Interviewer: The target is the probable leucocin-A immunity protein from Leuconostoc gelidum: MRKNNILLDDAKIYTNKLYLLLIDRKDDAGYGDICDVLFQVSKKLDSTKNVEALINRLVNYIRITASTNRIKFSKDEEAVIIELGVIGQKAGLNGQYMADFSDKSQFYSIFER

The starting antibody Fv, numbered sequentially along each chain, is: VH: QVQLQESGPGLVKPSETLSLTCTVSGFSDDNYQDHWVRQAPGKGLEWLGVITAFKIPIYNTPFTSRLTISVDTSKNQFSLKLSSVTAADTAVYYCARADGQTIDHWGQGTLVTVSS VL: EIVLTQSPDFQSVTPKEKVTITCRASQSVGKKLHWYQQKPDQSPKLLIKHASELESGIPSRFSGSGSGTDFTLTINSLEAEDAATYYCQQSDVEIQTFGQGTKLEIK

The predicted pose of the binder on its target:
């Protein structure tokens, strides 16, 4: 039995939940970019070979974008981001290759299958 | 201009599966969330669940074991299946669409009666 | 589950009066509280979103206020067409809930 199926299901649940919590603010600075990236990641989750690495890049993007735009997440939003962080921390060295976590384009060029 | 229309049988026998389809017209972007809500005769609104733009369903807790919500993007349709129905499932069933988390479009509703 | 409790359950009202309906949440929902109107034999219709934002096309006699756990829908000068059942709804958590409804009838 593969651990990736459990992590994949959790990644889908938590990206979906975070998207729903943020989508009403999609027109506010930074929130739109995070929502766009969440949507792109959701499209790639079934085809990615490394869920943990994808989620690690997602969480880092979220944190950097929030800092840049002075976004303060609610308690519920923060809880979901922390759960995604737990998934992403399992990436180890394999998932930490990306040089620029603030670059939105990385999510449009992620390998698919 | 978004319009929603429920379709499906109005009469379902006890223990069988209630099956409804909602057809969405008038164009909608990928970012909408699609809901099912029901209303028993003379009663209030009961939220059943949502299928999100991510095509991931979320069900109200009492329905987790019996409810399936799915989407067919090629037909602009989303569906409800409720298994093992009883008379308590007799209601007007509404499909609805939310912009973000705000339900701003409702179908006209369809009465489903569970009766032998 | 977040329980929404509306008050009153029923009110008989006179045209041109001010009507106030309340909704209390069992835990804070911030401003993610919305109001719907349902006339007899019709689908619900969105009136107020995010506690206080009037939906396009809704008459300005409707207003909403509140945040956290206590919310109010106000109809400033009631019209005969406002006879309906009113529902609050929260979207702060993934499992959404409706209040039990408040029925307004014209005297």
């Amino acid at each position: 039995m593969r651990k990736n199926n459990i992590l994949l299901d959790d990644a889908k649940i938590y990206t979906n939940k975070l998207y729903l919590l943020l989508i009403d603010r999609k027109d506010d600075a930074g929130y739109g970019d995070i929502c766009d990236v969440l949507f792109q990641v959701s499209k790639k989750l079934d085809s990615t070979k490394n869920v943990e690495a994808l989620i690690n890049r997602l969480v880092n993007y979220i944190r950097i974008t929030a800092s840049t735009n002075r976004i303060k997440f609610s308690k519920d939003e923060e809880a979901v981001i922390i759960e995604l962080g737990v998934i992403g921390q399992k990436a180890g060295l394999n998932g930490q290759y990306m040089a620029d976590f603030s670059d939105k384009s990385q999510f449009y060029s992620i390998f698919e299958r | 201009q978004v319009q929603l229309q429920e379709s499906g049988p109005g009469l379902v026998k006890p223990s069988e599966t209630l099956s409804l389809t909602c057809t969405v017209s008038g164009f909608s972007d990928d970012n909408y969330q699609d809901h099912w809500v029901r209303q028993a005769p003379g009663k209030g609104l009961e939220w059943l669940g949502v299928i999100t733009a991510f095509k991931i369903p979320i069900y109200n807790t009492p329905f987790t074991s019996r409810l399936t919500i799915s989407v067919d993007t090629s037909k602009n349709q989303f569906s409800l299946k409720l298994s093992s129905v009883t008379a308590a499932d007799t209601a007007v069933y509404y499909c609805a669409r939310a912009d973000g988390q705000t339900i701003d479009h409702w179908g006209q509703g369809t009465l489903v009666t569970v009766s032998s | 589950e977040i329980v929404l409790t509306q008050s009153p359950d029923f009110q008989s009202v006179t045209p041109k009066e001010k009507v106030t309906i309340t909704c209390r949440a069992s835990q804070s929902v911030g401003k993610k509280l919305h109001w719907y109107q349902q006339k007899p034999d019709q689908s619900p219709k969105l009136l107020i979103k995010h506690a206080s934002e009037l939906e396009s096309g809704i008459p300005s006699r409707f207003s909403g206020s509140g945040s956290g756990t206590d919310f109010t829908l106000t109809i400033n000068s009631l019209e005969a067409e406002d006879a309906a059942t009113y529902y609050c709804q929260q979207s702060d958590v993934e499992i959404q809930t409706f209040g039990q409804g408040t029925k307004l009838e014209i005297k």

Designer: All the structures and outcomes here are predicted by a model, and none has been checked by experiment.

Interviewer: What happens with VH Q101->Y, VL H50->R and VL E94->Q together?

Designer: The design ranks far worse than the start. Originally, VH Q101 hydrogen-bonds to the target's L20 backbone and lies against L20 and D24, VL H50 hydrogen-bonds to target D24, and VL E94 touches target K17. The mutant has no reliable placement, so I can't describe new contacts or blame one mutation. The start remains the parent sequence.

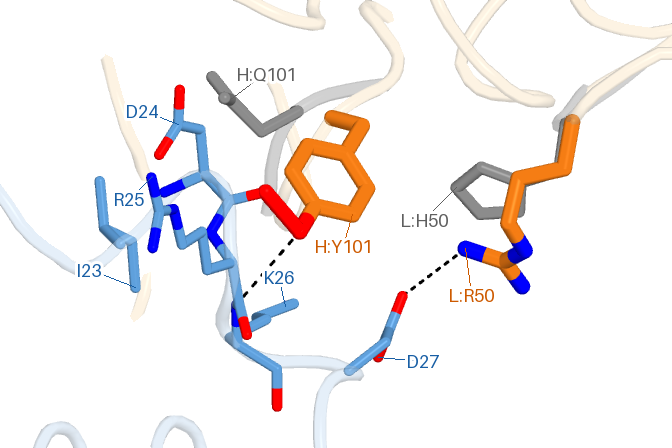
VH Q101->Y and VL H50->R near target I23 to D27, with the old binder overlaid on the new pose, old side chains gray, new ones orange and target residues blue. The close-ups each come from a single predicted structure, whose polar contacts are dashed; the description keeps to bonds found in a majority of the models.

Interviewer: How about D29->G, Q33->F and F54->L, all in VH?

Designer: Computed binding stays about level, and the parent sequence is kept. VH position 29 has no lasting contact either way. VH F33 reaches target Y19 and I23 as well as L20, while the smaller VH L54 loses target T15 and L38. Among other shifts, the salt bridge from VH D99 to target K26 disappears. Gains and losses may be cancelling.

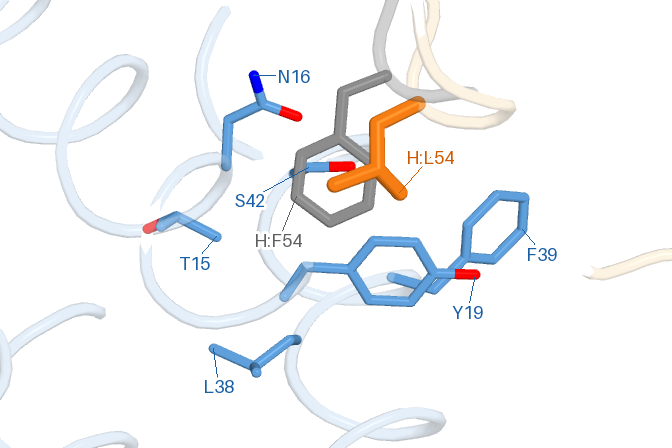
VH F54->L among target T15, N16, Y19, L38, F39 and S42.

Interviewer: And VH F54->Y alone?

Designer: It is far inferior by the score. This CDR-H2 phenylalanine nestles among the target's helical residues T15, N16, Y19, L38, F39 and S42. Tyrosine adds only a hydroxyl, yet the binding geometry becomes uncertain. The site may lack the room or a hydrogen-bond partner for that polar group.

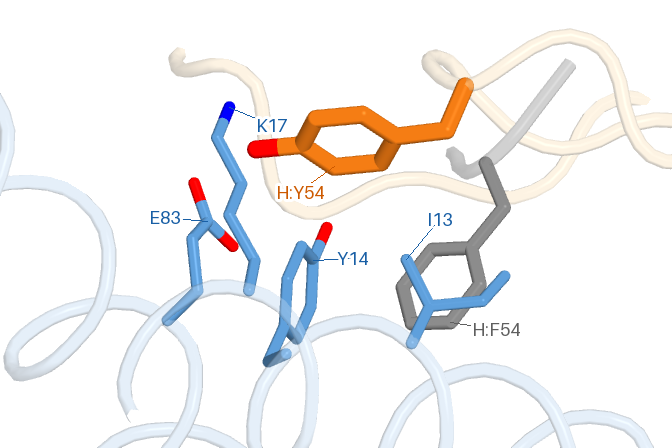
VH F54->Y with target I13, Y14, K17 and E83, the old binder overlaid on the new pose.

Interviewer: What does VH Q33->W do?

Designer: Computed binding goes down sharply. The glutamine, in CDR-H1, rests on target L20, whereas tryptophan yields no trustworthy complex. Since phenylalanine is accommodated here in the earlier combination, I suspect the larger double ring is too bulky.

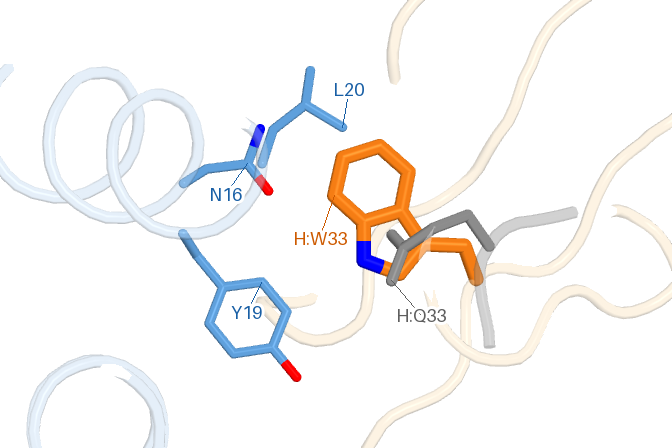
VH Q33->W beside target N16, Y19 and L20.

Interviewer: How does VH F54->H fare?

Designer: It ranks far worse, with no dependable pose to inspect. Histidine keeps a flat ring, but a smaller and more polar one. As with tyrosine, the likely lesson is that the patch around target Y19, L38 and F39 prefers a purely hydrocarbon side chain.

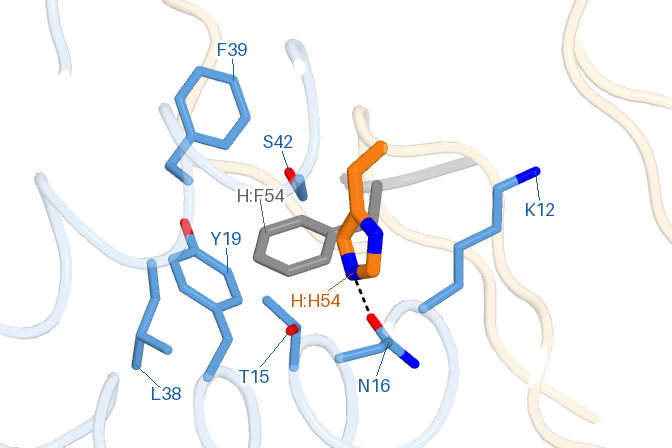
VH F54->H with target K12, T15, N16, Y19, L38, F39 and S42.

Interviewer: What about VH G100->R, in CDR-H3?

Designer: Computed binding goes up, and this becomes the parent sequence. Glycine only grazes target I23 and D24. Arginine lies against D24 and forms a salt bridge with D27, so its reach and positive charge appear to suit the acidic residues of this target loop. Other contacts rearrange too: VH A53 meets target F39 and VH I58 meets L20, while VH D99 gives up its salt bridge to target K26.

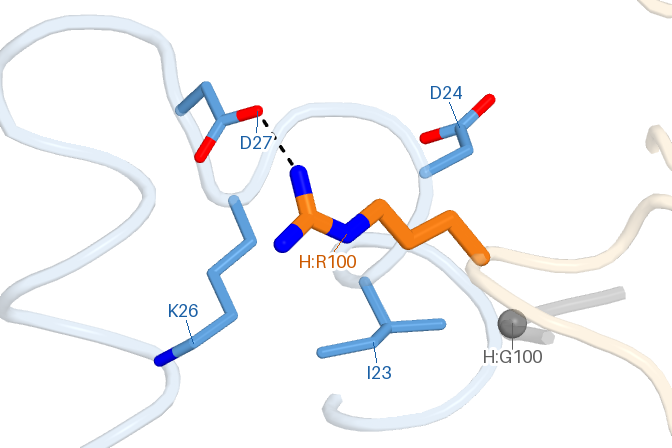
VH G100->R beside target I23, D24, K26 and D27.

Interviewer: And next door, VH Q101->R?

Designer: That design is superior by the score and is carried forward. Arginine preserves glutamine's hydrogen bond to the target's L20 backbone and its contact with I23, and adds packing against L20. VH Q33 also regains its contact with that leucine. No new salt bridge appears, so the benefit may come from a long side chain that covers hydrophobic surface while still donating a hydrogen bond.

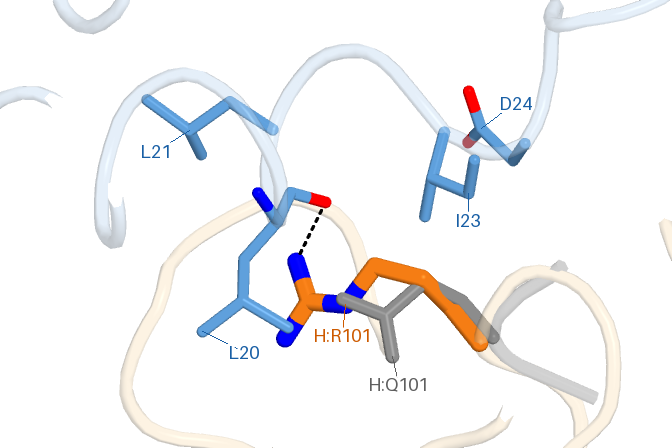
VH Q101->R with target L20, L21, I23 and D24.

Interviewer: What comes of VL V93->S, in CDR-L3?

Designer: The ranking hardly moves, so the parent sequence stays. Valine only brushes target L21 and D76, and serine makes no persistent contact. VH R101 picks up target D24, but the mutated position itself seems to contribute little.

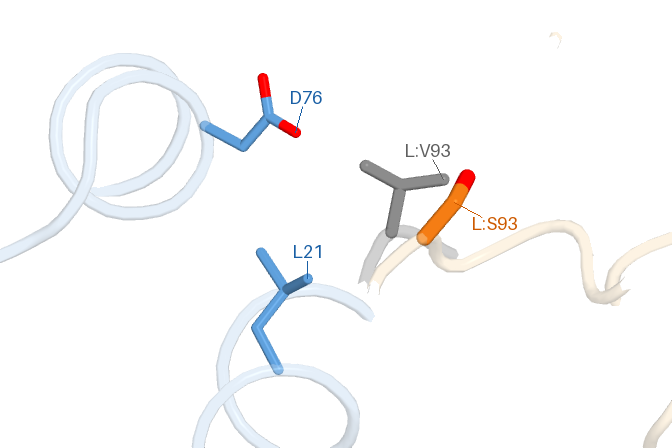
VL V93->S near target L21 and D76.

Interviewer: And VL D92->Q?

Designer: It is about equal by the score and isn't kept. Glutamine removes a negative charge from near target D76 and just skims L21. That might relieve repulsion, but some contacts are lost elsewhere, including a salt bridge between VL E94 and target K17. Any relief appears small or offset.

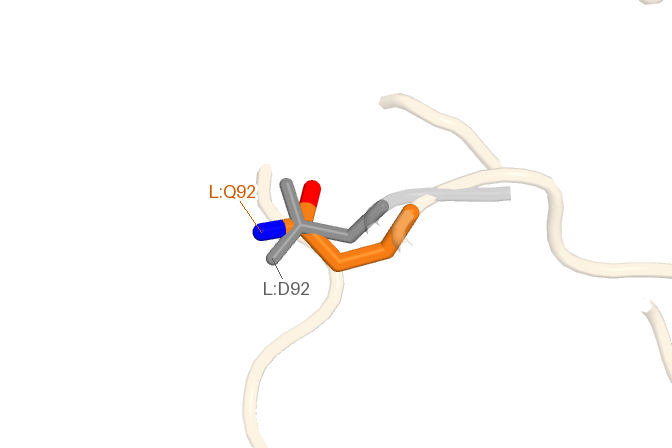
VL D92->Q, with no target residue near enough to draw.

Interviewer: What does VH F54->Y do in the current parent sequence?

Designer: Computed binding again goes down steeply. Phenylalanine's seat against the target helices gives way to a complex that can't be placed with confidence. The CDR-H3 arginines evidently don't compensate for the added hydroxyl.

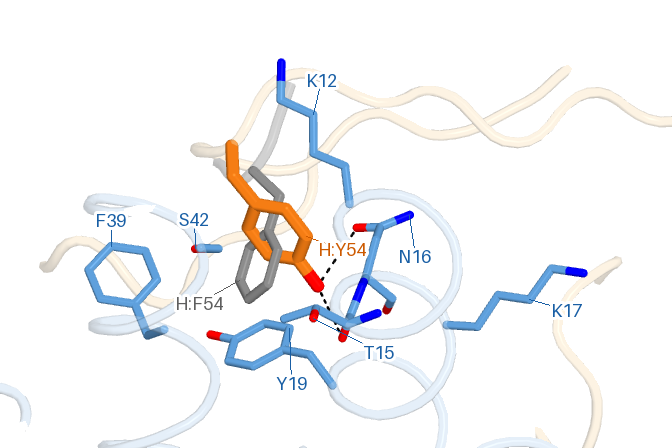
VH F54->Y with target K12, T15, N16, K17, Y19, F39 and S42.

Interviewer: How about VL K32->R, in CDR-L1?

Designer: It ranks slightly better and becomes the parent sequence. The lysine by now forms a salt bridge with target D24, while sitting near the like-charged target R25. Arginine retains both features and also packs against D24. Its broader, flat tip may account for the small gain.

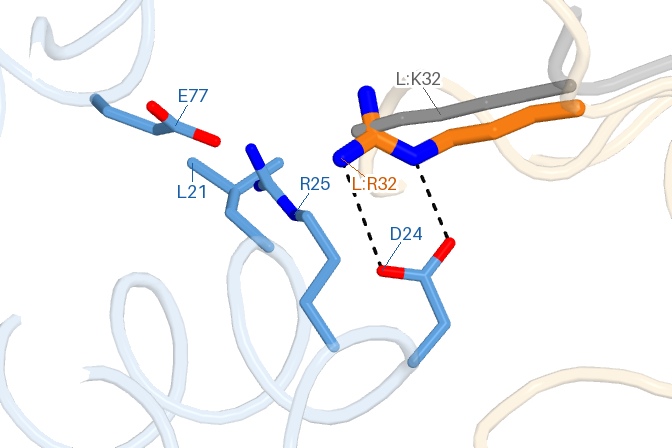
VL K32->R near target L21, D24, R25 and E77.

Interviewer: What follows from VH R100->E?

Designer: The design is inferior by the score, so arginine stays. Glutamate still touches target D24 and adds K26, but the salt bridge with D27 is replaced by neighbouring negative charges. New salt bridges form from VH D29 and D99 to target K26, and from VL R32 to target E77, without making up the difference. That suggests pairing with D27 matters more than attracting K26.

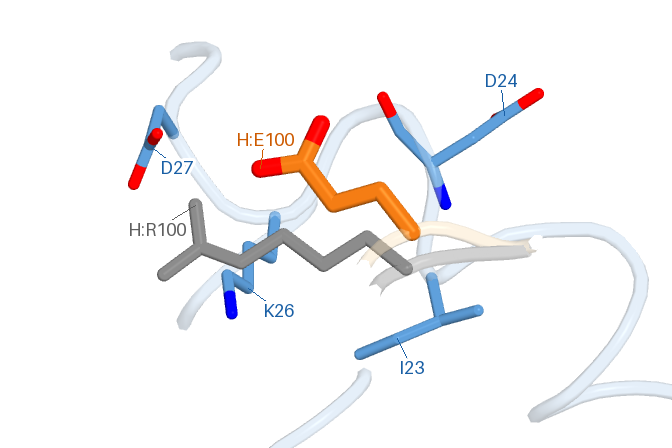
VH R100->E beside target I23, D24, K26 and D27.

Interviewer: Suppose VH F54->L, VH R100->E and VL R32->K come together?

Designer: Computed binding goes down, and none is kept. VH L54 loses target L38, VH E100 again faces the like charge of D27, and VL K32 keeps its salt bridge to D24 without the packing. VH R101 also loses its hydrogen bond to the target's L20 backbone. The glutamate is unfavorable alone, so it probably contributes, but the shares of the others are unclear.

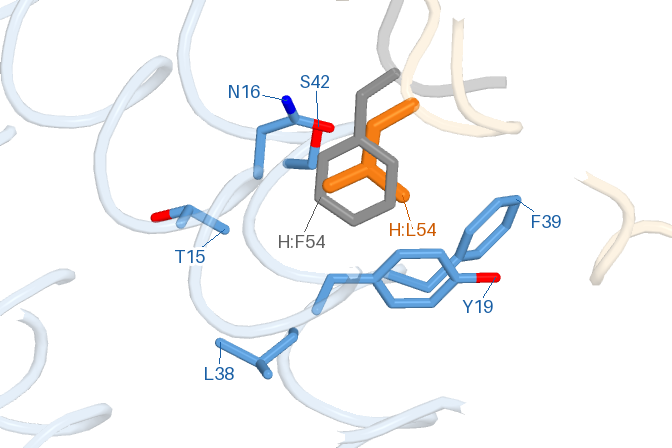
VH F54->L among target T15, N16, Y19, L38, F39 and S42.

Interviewer: What about VH N31->Q and Q33->I with VL V93->S?

Designer: This design ranks better, and all three enter the parent sequence. VH Q31 keeps the hydrogen bond to target Y19 and shifts its packing from I23 and K26 to F39. VH I33 covers target Y19, L20 and I23, where glutamine reaches only L20, and VH R101 gains a backbone hydrogen bond to target D24. VL S93 has no stable contact and is neutral alone in an earlier parent. That points to the CDR-H1 pair, plausibly through a closer hydrophobic fit, though I can't separate the two.

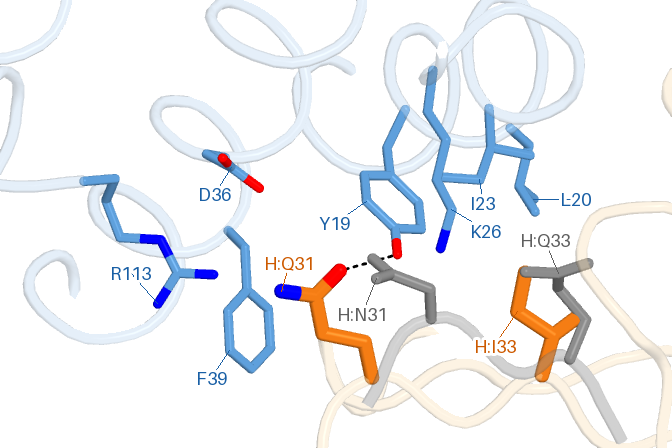
VH N31->Q and Q33->I with target residues including Y19, L20, I23, K26 and F39.

Interviewer: And VL S91->K?

Designer: It ranks worse and is dropped. Both serine and lysine make only glancing contact with target D24, so the local contacts don't explain the result. Elsewhere, VH R100 loses its packing on target I23 and D24, and VH A53 leaves F39, although VH Q31 and V50 gain contacts. The lysine might be disturbing the positively charged CDR-H3, but that is conjecture.

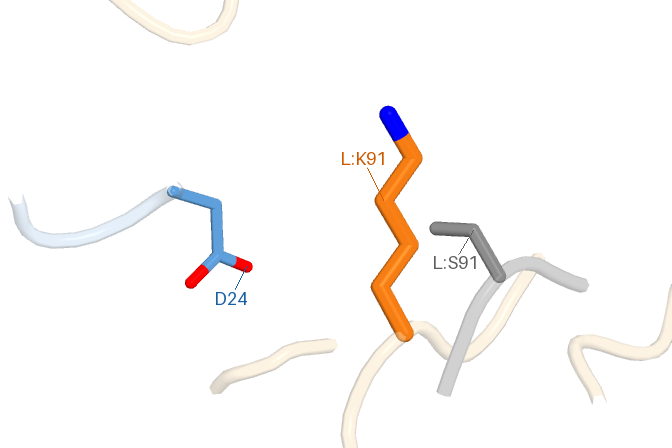
VL S91->K near target D24.

Interviewer: How do VH F54->N, VH R101->Y and VL R32->D do as a set?

Designer: They are far inferior by the score, and no credible pose emerges. In the parent sequence, VH F54 sits against the target helices, VH R101 spans target L20, I23 and D24, and VL R32 pairs with D24. Asparagine removes the hydrophobic ring, tyrosine changes shape and charge, and aspartate could repel D24. Any of these might contribute.

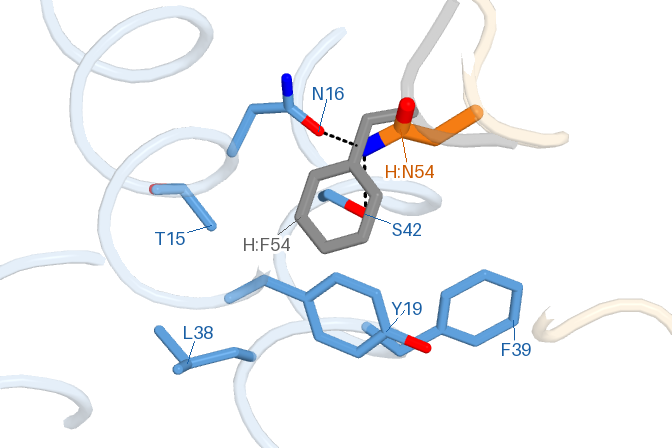
VH F54->N with target T15, N16, Y19, L38, F39 and S42.

Interviewer: What does VH I56->S do, in CDR-H2?

Designer: Computed binding is essentially unchanged, and isoleucine stays. It rests on target K12 and N16. Serine loses K12 but still touches N16 and makes a backbone hydrogen bond to it, while VL R32 gains a hydrogen bond to the target's L21 backbone. Hydrophobic bulk seems optional here.

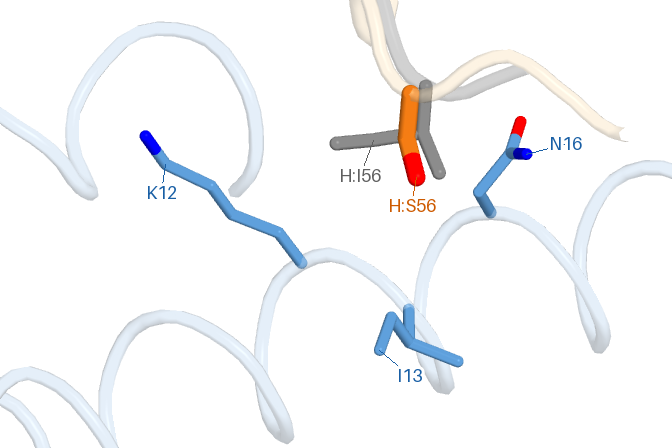
VH I56->S beside target K12, I13 and N16.

Interviewer: And VH F54->L, VH R100->L and VL R32->K?

Designer: That combination ranks far worse. VH L54 no longer reaches target L38. VH L100 touches only target K26, giving up I23, D24 and the salt bridge with D27. VL K32 loses the salt bridge to target D24, and VL E94 loses its own to K17. Although VH D99 regains target K26, the loosened hold on the loop's aspartates is a plausible cause. No single mutation can be assigned the loss.

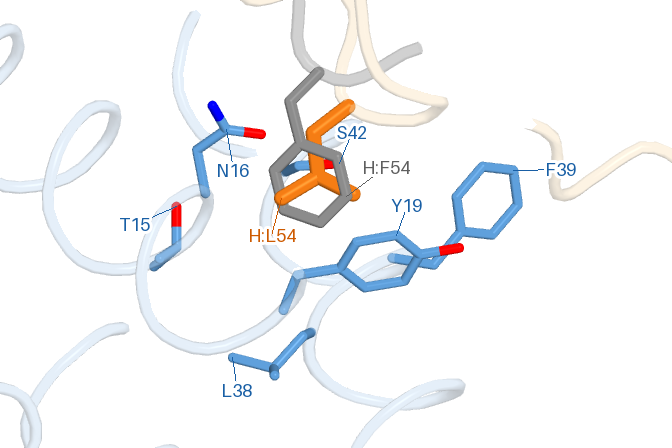
VH F54->L among target T15, N16, Y19, L38, F39 and S42.

Interviewer: Which design comes out on top overall?

Designer: The one carrying VH N31->Q, Q33->I, G100->R and Q101->R, with VL K32->R and V93->S. It ranks far better than the start, and its interface is predicted with confidence. Its sequence is: VH: QVQLQESGPGLVKPSETLSLTCTVSGFSDDQYIDHWVRQAPGKGLEWLGVITAFKIPIYNTPFTSRLTISVDTSKNQFSLKLSSVTAADTAVYYCARADRRTIDHWGQGTLVTVSS VL: EIVLTQSPDFQSVTPKEKVTITCRASQSVGKRLHWYQQKPDQSPKLLIKHASELESGIPSRFSGSGSGTDFTLTINSLEAEDAATYYCQQSDSEIQTFGQGTKLEIK

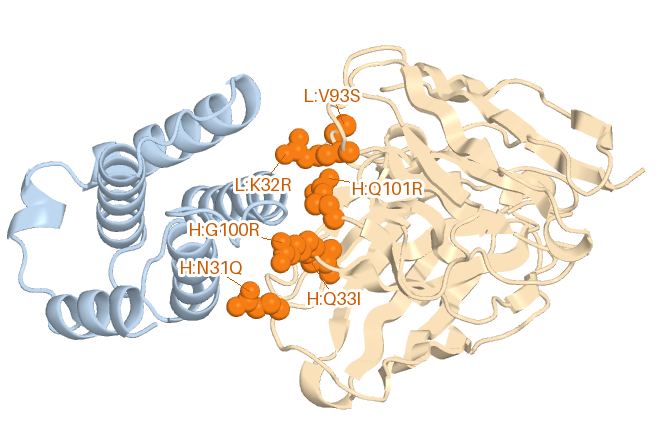
The whole final complex, with the target pale blue, the binder pale orange and side chains that differ from the start as orange spheres.

Interviewer: So what does this target want from a binder?

Designer: The predictions favor hydrophobic packing on its helices and well-placed positive charge at its loop. On the helices, they favor phenylalanine at VH 54, against target Y19, L38 and F39. They also favor, as a pair, a moderately sized hydrophobic residue such as isoleucine at VH 33, over target Y19, L20 and I23, and glutamine at VH 31, hydrogen-bonding to Y19.

Toward the loop, they favor arginine at VH 100 to pair with target D27, at VH 101 to lie along L20, I23 and D24, and, by a slight margin over lysine, at VL 32 to pair with D24. VH 56, VL 92 and VL 93 look more forgiving.

The predictions argue against polar rings at VH 54, tryptophan at VH 33 and a negative charge at VH 100. Leucine at VH 54 covers less of the site, though it appears only in combinations. Lysine at VL 91 is also best avoided: extra positive charge seems to help computed binding only where the side chain finds a partner or a surface to lie against.